Client: The target is the sulfur carrier protein ThiS from Gammaproteobacteria, and the binder is an antibody Fv, with residues numbered sequentially along each chain.
Target sequence: MDIIVNGKPHKTNEKCTISQLLADLGMHATHIAVEVNMTVVSRSQHSQFVLSQHDRVEIIQAVGGG
Starting heavy-chain and light-chain sequences: VH: EVQLVESGGGLVQPGGSLRLSCAASGYTISDHLTHWVRQAPGKGLEWVARVLGSVSNTSYNQKFKGRFTLSVDNSKNTAYLQMNSLRAEDTAVYYCARGALEWWGQGTLVTVSS VL: DIQMTQSPSSLSASVGDRVTITCRSSQSIYGSSYPLQVHWYQQKPGKAPKLLIYTTSRLQSGVPSRFSGSGSGTDFTLTISSLQPEDFATYFCSQYYNSLLTFGQGTKVEIK

Predicted complex (target, then binder):
């Protein structure tokens, strides 16, 4: 399955969730936001949200002591 | 119901400043992308910037970087567009929109004229 | 930056006509394996735009099924299968890549 993450291509397994993607990328920061195709997916939904072919994922970490 | 309401438009002299507001209701503004999009009279749509308030992350059309600043006040559930050093070509209707631009406000008119 | 060029800039059509509007991107991101996702909007005079099609081909809730979208490489189309009186408007495409959004210049659909 082909997706774009932060402007760069990624190949993933079919039925890859946002949680699985973050784990595969080693992203364990406590203050991150994820948007898929311009739609923010809440953190409580990350383990349930299944990515689709050609999804555009933006993984955004909080800036500063916010 | 989801609603976005822009305000703060008006007549301003060249070189002046203006702050536009985008008041959200029916959802928490910082949980979604908020965009500003403008349209000059008789012209097309031009994207200005977007903010994701939950992580204080902004992205600007490079054309406006340095003159326009986007921010969010969570206590008022409102996004702001601060516009400085305004020029005649900044005359437009300014819209705010949410997410994939599926929800739009009504727009607020900014006129920059002597 | 990705530029989006719409064609035509305007067209005249009659009720019942099939109408096709195109957007072309200035570049293909990572070839055909990673196509752009293009959104389509309708705008009537004095009104805010309304989302019609998202992610190239997905119909927004409440939008009539006569609207459809497709894309191939750098070329994307909005099709109205049978034009209705309420469809006379200006149509815009957009794309969002790497946190930057760009619009096409618009296509005005007028009554013949």
């Amino acid at each position: 399955m082909d997706i774009i993450v932060n402007g760069k291509p990624h190949k993933t397994n079919e039925k890859c969730t946002i949680s699985q993607l973050l784990a595969d990328l080693g992203m364990h920061a406590t203050h991150i936001a994820v948007e898929v195709n311009m739609t923010v997916v809440s953190r409580s939904q990350h383990s349930q949200f299944v990515l689709s072919q050609h999804d555009r994922v933006e993984i955004i970490q909080a800036v500063g002591g916010g | 119901e989801v609603q976005l309401v822009e305000s703060g438009g008006g007549l301003v002299q060249p070189g002046g400043s203006l702050r536009l507001s985008c008041a959200a209701s029916g959802y928490t503004i910082s949980d979604h992308l908020t965009h500003w999009v403008r349209q000059a009279p008789g012209k097309g749509l031009e994207w200005v910037a977007r903010v994701l308030g939950s992580v204080s992350n902004t992205s600007y059309n490079q054309k406006f970087k340095g003159r326009f600043t986007l921010s969010v006040d969570n206590s008022k559930n409102t996004a702001y567009l601060q516009m400085n050093s305004l020029r005649a070509e900044d005359t437009a209707v300014y819209y705010c929109a949410r997410g994939a631009l599926e929800w739009w406000g009504q727009g607020t008119l900014v006129t920059v004229s002597s | 930056d990705i530029q989006m060029t719409q064609s035509p800039s305007s067209l005249s059509a009659s009720v019942g006509d099939r109408v096709t509007i195109t957007c072309r991107s200035s570049q293909s991101i990572y070839g055909s394996s990673y196509p752009l996702q293009v959104h389509w909007y309708q705008q009537k005079p004095g009104k805010a735009p309304k989302l019609l099609i998202y992610t190239t081909s997905r119909l927004q809730s409440g939008v009539p099924s006569r609207f459809s979208g497709s894309g191939s490489g750098t070329d994307f189309t909005l099709t109205i299968s049978s034009l209705q009186p309420e469809d006379f408007a200006t149509y815009f495409c957009s794309q969002y890549y790497n946190s930057l959004l760009t619009f096409g210049q618009g296509t005005k659909v007028e009554i013949k």
Every structure and every verdict on binding discussed here is computed from a modelled interface, not measured in a laboratory.

Client: The starting design is the first baseline. Hypothetically, would light-chain Tyr30Phe + Leu36Val make this binder worse at binding the target or better?

Consultant: Worse, by prediction, so the baseline stays as it is. Both residues sit in CDR-L1. In the baseline, the Tyr30 side chain hydrogen-bonds to the backbone of target Gly7 and packs against target Lys8 and Pro9, while Leu36 only grazes target Arg56. For the variant, the model finds no placement it can trust, so there are no new contacts to compare. Phe has no hydroxyl and cannot make the Gly7 hydrogen bond, which may contribute, but the two substitutions are not separated.

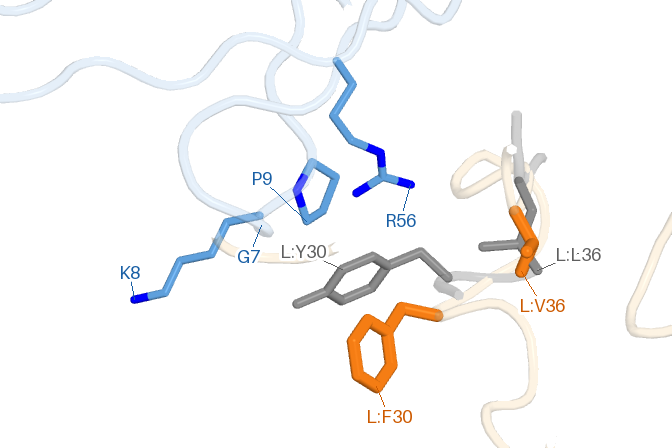
Light-chain Tyr30Phe + Leu36Val near target Gly7, Lys8, Pro9 and Arg56, with old side chains in gray, new ones in orange and target residues in blue. Only one of the repeated predictions is pictured each time, with dashes for its possible hydrogen bonds; only those that persist from model to model count as bonds in the text.

Client: Is binding to the target diminished in the light-chain His39Gln variant?

Consultant: No; it is predicted to be enhanced, and Gln39 enters the baseline. This CDR-L1 position faces target Met38. His39 packs against that methionine, whereas Gln39 makes only slight contact with it. Elsewhere, heavy-chain Leu52 gains packing on target Ile60, and light-chain Gln37 loses its hydrogen bond to the backbone of target His54. The local contact gets thinner while the prediction improves, so the contacts do not really explain this result.

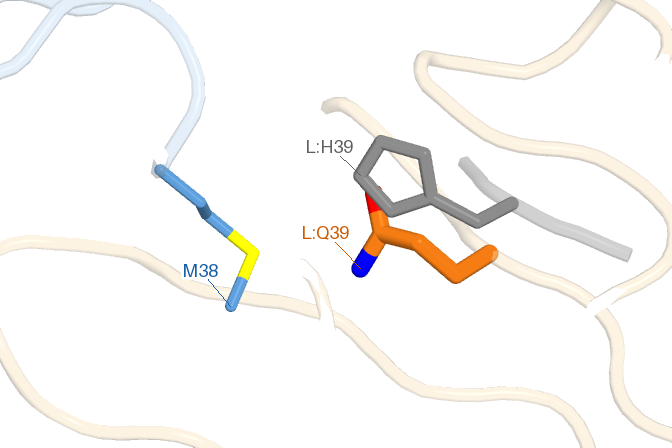
Light-chain His39Gln beside target Met38.

Client: Does heavy-chain Ala100Tyr + light-chain Ser99Asn reduce binding to the target?

Consultant: Yes, it is predicted to reduce it by a wide margin, and the baseline is unchanged. Ala100, in CDR-H3, packs on target Met38. Ser99, in CDR-L3, hydrogen-bonds to target Glu58. With both substitutions, the modelled complex has no dependable arrangement. Tyr is far larger than Ala, so crowding near Met38 is a plausible reason, but this variant alone cannot say which substitution matters.

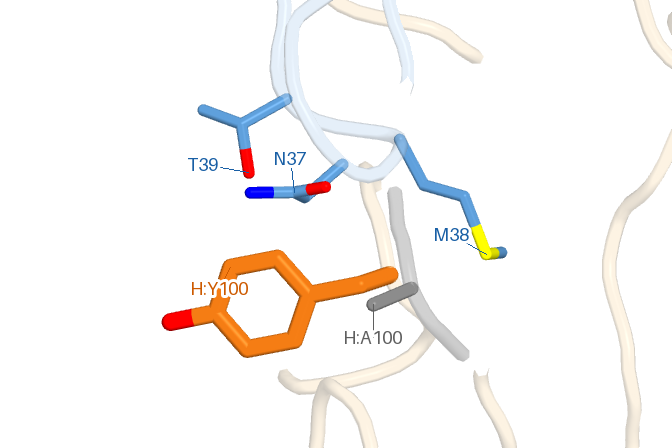
Heavy-chain Ala100Tyr near target Asn37, Met38 and Thr39.

Client: Does heavy-chain His32Arg + Val55Ile make this binder a weaker binder of the target?

Consultant: Yes, much weaker by prediction, so neither substitution is kept. His32, in CDR-H1, has only marginal contact with target Val40. Val55, in CDR-H2, does more: it packs on target Ile32, Ala33, Ile60 and Ala62, and its backbone hydrogen-bonds with the backbone of target Val63. The variant yields no reliable pose. The contacts do not show why, or which substitution is responsible.

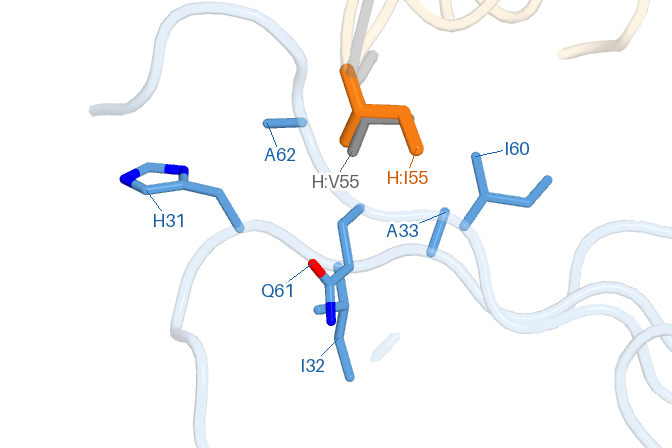
Heavy-chain Val55Ile near target Ile32, Ala33, Ile60 and Ala62.

Client: Indicate whether light-chain Gln39Tyr + Asn98Ser raises, lowers, or preserves binding to the target.

Consultant: It is predicted to raise it, and both substitutions join the baseline. Where Gln39 makes slight contact with target Met38, Tyr39 packs on it, and its side chain also hydrogen-bonds to the backbone of target Asn37. In CDR-L3, Asn98 packs on target Gly7 and makes a backbone hydrogen bond to Glu58; Ser98 keeps only the latter. Gln37 also regains its hydrogen bond to the backbone of target His54. Tyr offers a large aromatic surface, a likely help against Met38, though the two changes arrive together.

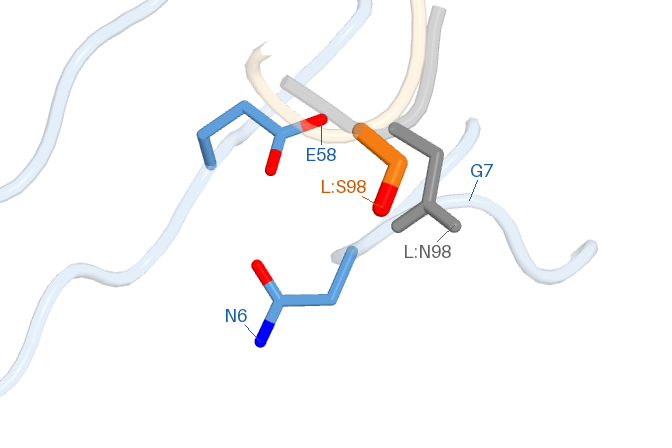
Light-chain Asn98Ser near target Asn6, Gly7 and Glu58.

Client: True or false: light-chain Ser99Phe + Leu101Ala strengthens binding to the target.

Consultant: False; binding is predicted to get much weaker, and the baseline stands. Both positions are in CDR-L3. Ser99 now has only light contact with target Glu58, while Leu101 packs on target Met38. The variant's modelled pose is not trustworthy. Ala is smaller than Leu and would probably cover less of Met38, but Phe99 arrives at the same time, so the cause remains open.

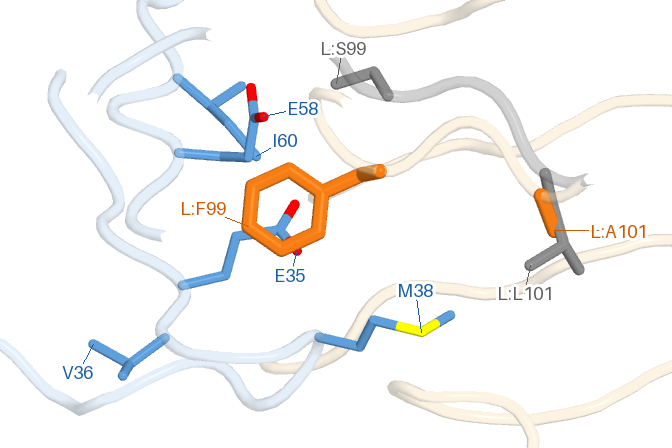
Light-chain Ser99Phe + Leu101Ala, with the variant laid onto the earlier design's pose, near target Met38, Glu58 and Ile60.

Client: Hypothetically, would heavy-chain Val55Ile + light-chain Tyr39Asn make this binder worse at binding the target or better?

Consultant: Worse, according to the prediction, so Val55 and Tyr39 remain. Ile55 still packs on target Ala33, Ile60 and Ala62 and adds Gln61, but it loses Ile32 and the backbone hydrogen bond with Val63. Asn39 barely reaches target Met38 and loses Tyr39's hydrogen bond to the backbone of Asn37. Heavy-chain Asn57 also stops packing on Val63. The smaller Asn probably covers Met38 less well, but the share due to each substitution is unresolved.

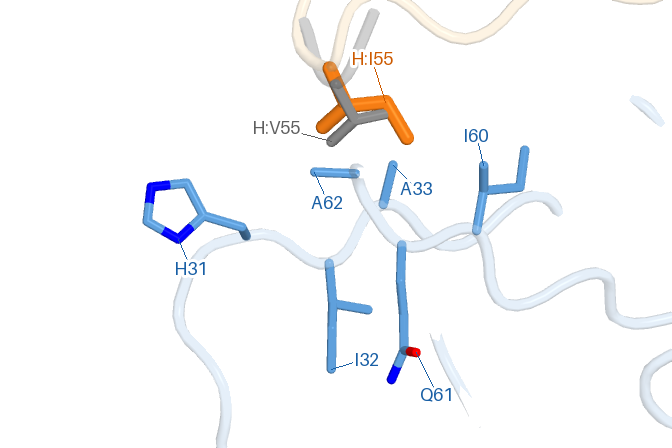
Heavy-chain Val55Ile near target Ile32, Ala33, Ile60, Gln61 and Ala62.

Client: Is binding to the target diminished in the heavy-chain Ala100Phe variant?

Consultant: Yes, it is predicted to be strongly diminished, and Ala100 stays in the baseline. Ala100 packs on target Met38 from CDR-H3; with Phe there, the model no longer gives a credible pose. This substitution is alone, so the predicted loss belongs to it. The likely reason is bulk, which also fits the poor prediction for the variant carrying Tyr100.

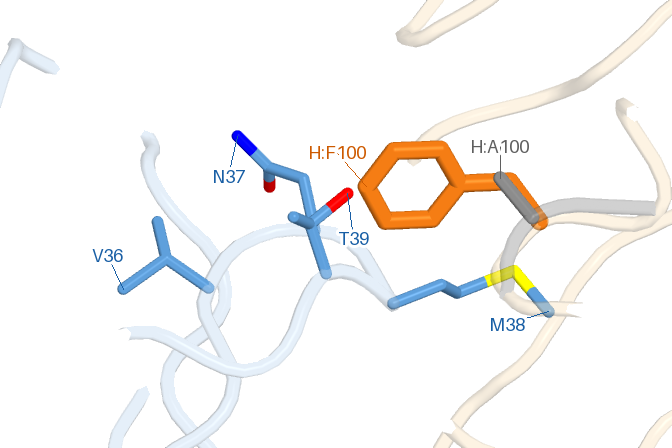
Heavy-chain Ala100Phe, with the variant laid onto the earlier design's pose, near target Asn37, Met38 and Thr39.

Client: Does light-chain Ser99Arg reduce binding to the target?

Consultant: No, it is predicted to increase it by a large margin, and Arg99 enters the baseline. Ser99 barely meets target Glu58. Arg99 forms a salt bridge with Glu58, packs on Glu58 and Ile60, and hydrogen-bonds to Asn6 and to the backbone of Ile59. Heavy-chain Arg50 also gains a salt bridge with target Glu35. Light-chain Tyr34 gains a backbone hydrogen bond to target Arg56, and Tyr97 packs on that same residue. In exchange, heavy-chain Val55 and Asn57 lose contacts with target Gln61 and Val63. The most likely reason for the gain is Arg's positive charge meeting the negative charge of Glu58.

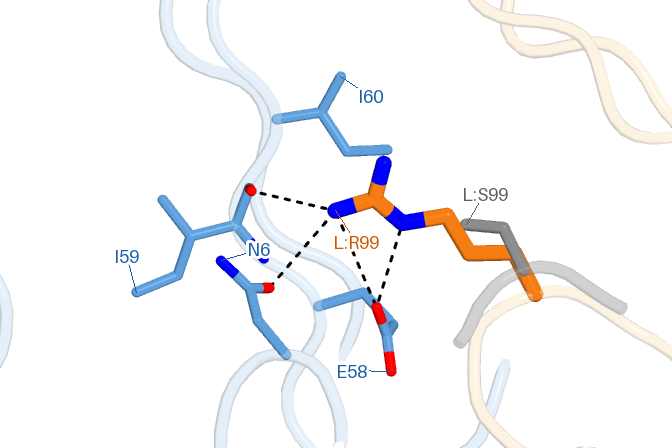
Light-chain Ser99Arg near target Asn6, Glu58, Ile59 and Ile60.

Client: Does heavy-chain Leu33Pro + His35Tyr make this binder a weaker binder of the target?

Consultant: Yes, weaker by prediction, so the baseline does not change. Both residues are in CDR-H1. Leu33 packs on target Glu35 and Met38; Pro33 packs on Val40 instead. His35 hardly meets Met38, whereas Tyr35 packs on it. Light-chain Leu101, however, loses its own packing on Met38. The new aromatic contact apparently does not make up for what is lost, though the pair cannot be split.

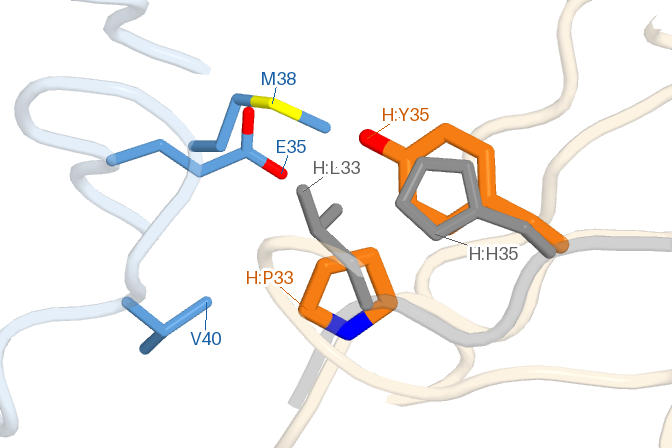
Heavy-chain Leu33Pro + His35Tyr near target Glu35, Met38 and Val40.

Client: Indicate whether light-chain Ser98Asn raises, lowers, or preserves binding to the target.

Consultant: It is predicted to preserve it, and the baseline keeps Ser98. Ser98 has slight contact with target Gly7 and Glu58; Asn98 has the same and also touches Asn6. Tyr97 loses its packing on target Arg56, with no clear predicted cost. Both side chains are small and polar, which probably explains the tolerance. It also hints that Ser98 contributed little to the earlier gain alongside Tyr39, although the baseline has since changed.

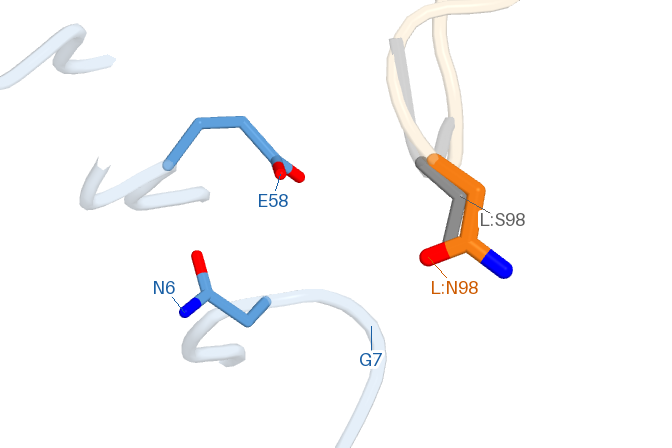
Light-chain Ser98Asn near target Asn6, Gly7 and Glu58.

Client: True or false: light-chain Arg99Tyr strengthens binding to the target.

Consultant: False; binding is predicted to get weaker, and Arg99 stays. Tyr99 still packs on target Glu58 and Ile60 and hydrogen-bonds to Glu58. It lacks Arg99's salt bridge with Glu58 and its hydrogen bonds to Asn6 and the backbone of Ile59. Tyr carries no positive charge, which is the likely reason it falls short.

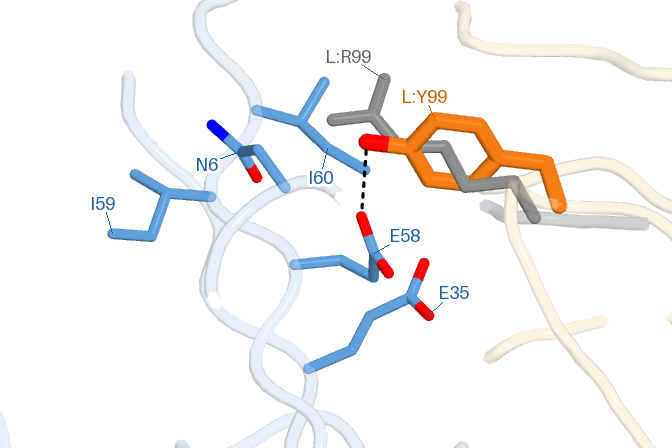
Light-chain Arg99Tyr near target Asn6, Glu58, Ile59 and Ile60.

Client: Hypothetically, would light-chain Tyr34Phe make this binder worse at binding the target or better?

Consultant: Neither better nor worse, by prediction; the baseline retains Tyr34. This CDR-L1 residue packs on target Asp2, Ile3, Ile4 and Pro9 and makes a backbone hydrogen bond to Arg56. Phe34 keeps every one of those contacts. The only thing removed is the hydroxyl, which makes no listed contact in this baseline, so its loss plausibly costs little.

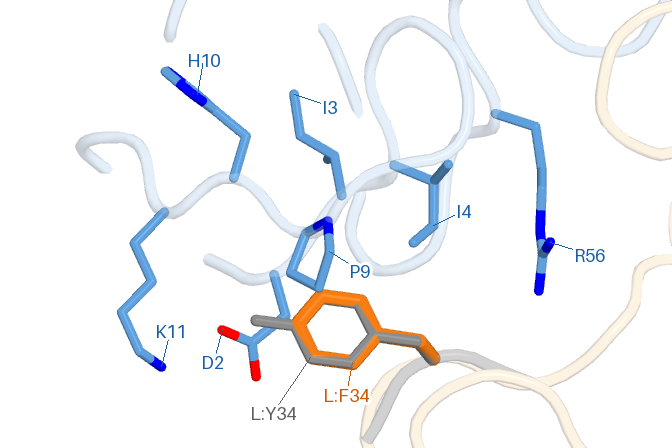
Light-chain Tyr34Phe near target Asp2, Ile3, Ile4, Pro9 and Arg56.

Client: Is binding to the target diminished in the heavy-chain Arg50Leu + light-chain Leu101Phe variant?

Consultant: Yes, severely diminished in the prediction, so both original residues stay. Arg50, in CDR-H2, forms a salt bridge with target Glu35, and Leu101 packs on target Met38. The model cannot place the variant with confidence. Leu is uncharged and cannot replace that salt bridge, a probable contributor, but the bulkier Phe101 may matter too.

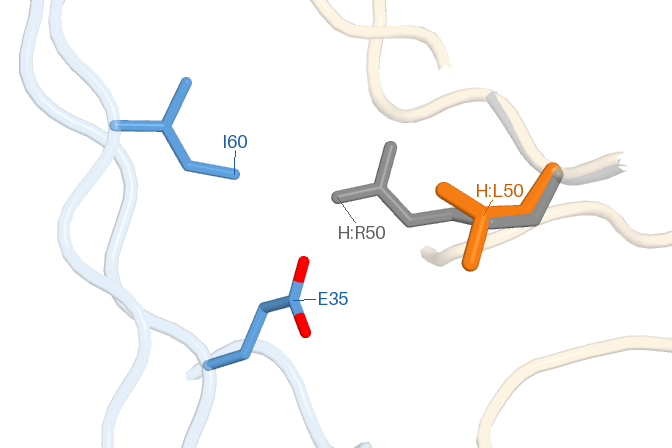
Heavy-chain Arg50Leu, with the variant laid onto the earlier design's pose, near target Glu35 and Ile60.

Client: Does heavy-chain Asp31Glu + light-chain Tyr34Val reduce binding to the target?

Consultant: No, binding is predicted to hold, with no clear gain, and the baseline is retained. Glu31 keeps the negative charge of Asp31 and the same faint contact with target Val40. Val34 packs on target Asp2, Ile4 and His54, but loses Ile3, Pro9 and the backbone hydrogen bond to Arg56. Tyr30 also loses packing on Ile4, Lys8 and Pro9. Meanwhile, light-chain Ile29 gains packing on Ile4, and light-chain Gln37 hydrogen-bonds to target Asn37. These gains may offset the losses.

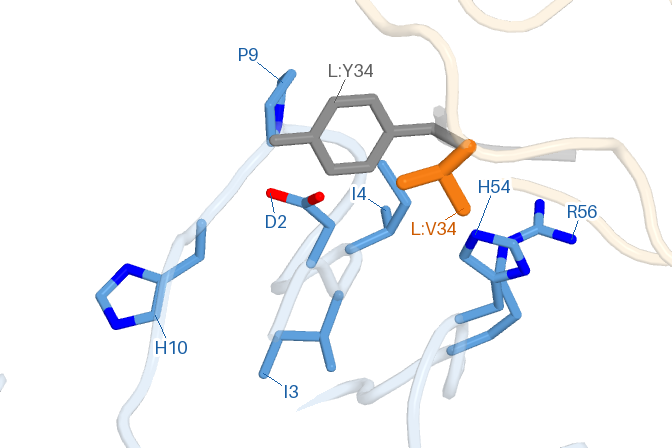
Light-chain Tyr34Val near target Asp2, Ile3, Ile4, Pro9, His54 and Arg56.

Client: Which design is the overall best, and how does it differ from the start?

Consultant: It is the baseline carrying light-chain His39Tyr + Asn98Ser + Ser99Arg, with the heavy chain unchanged. It is predicted to bind far better than the starting design.
Final heavy-chain and light-chain sequences: VH: EVQLVESGGGLVQPGGSLRLSCAASGYTISDHLTHWVRQAPGKGLEWVARVLGSVSNTSYNQKFKGRFTLSVDNSKNTAYLQMNSLRAEDTAVYYCARGALEWWGQGTLVTVSS VL: DIQMTQSPSSLSASVGDRVTITCRSSQSIYGSSYPLQVYWYQQKPGKAPKLLIYTTSRLQSGVPSRFSGSGSGTDFTLTISSLQPEDFATYFCSQYYSRLLTFGQGTKVEIK

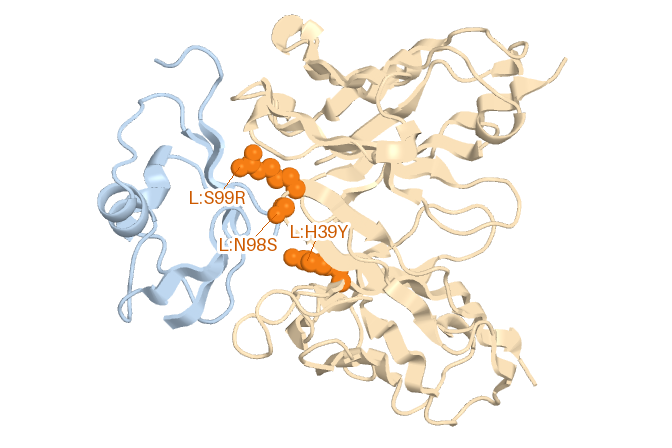
The whole final complex, with the target in pale blue, the binder in pale orange and the side chains that differ from the start as orange spheres.

Client: What does this target want from a binder?

Consultant: Above all, the predictions favor a positive charge at light-chain position 99, facing target Glu58. Arg is far better than Ser there, and Tyr falls short of Arg even though it keeps some contacts. Asn and Phe appear only in poorly predicted pairs, so they are less clearly judged.

Around target Met38, the predictions favor a small residue at heavy-chain position 100. Phe alone is strongly disfavored, and Tyr fares badly in a pair. Light-chain position 39 seems to suit Tyr, which packs on Met38 and reaches the Asn37 backbone, although both comparisons involving Tyr include a second substitution. Leu at light-chain position 101 also packs there; Ala and Phe both do badly, but never alone.

In the heavy chain, keeping Arg50 opposite target Glu35, Val55 against the Ala33, Ile60 and Ala62 surface, and Leu33 with His35 is the safer choice. Every alternative at these positions comes with another change, so the individual penalties are uncertain. The same caution applies to light-chain Tyr30 and Leu36.

Other positions look forgiving. Light-chain position 34 accepts Tyr or Phe, and Val when paired with heavy-chain Asp31Glu. Position 98 accepts Ser or Asn. What the predictions advise against is bulk at heavy-chain position 100 and giving up the positive charge opposite Glu58.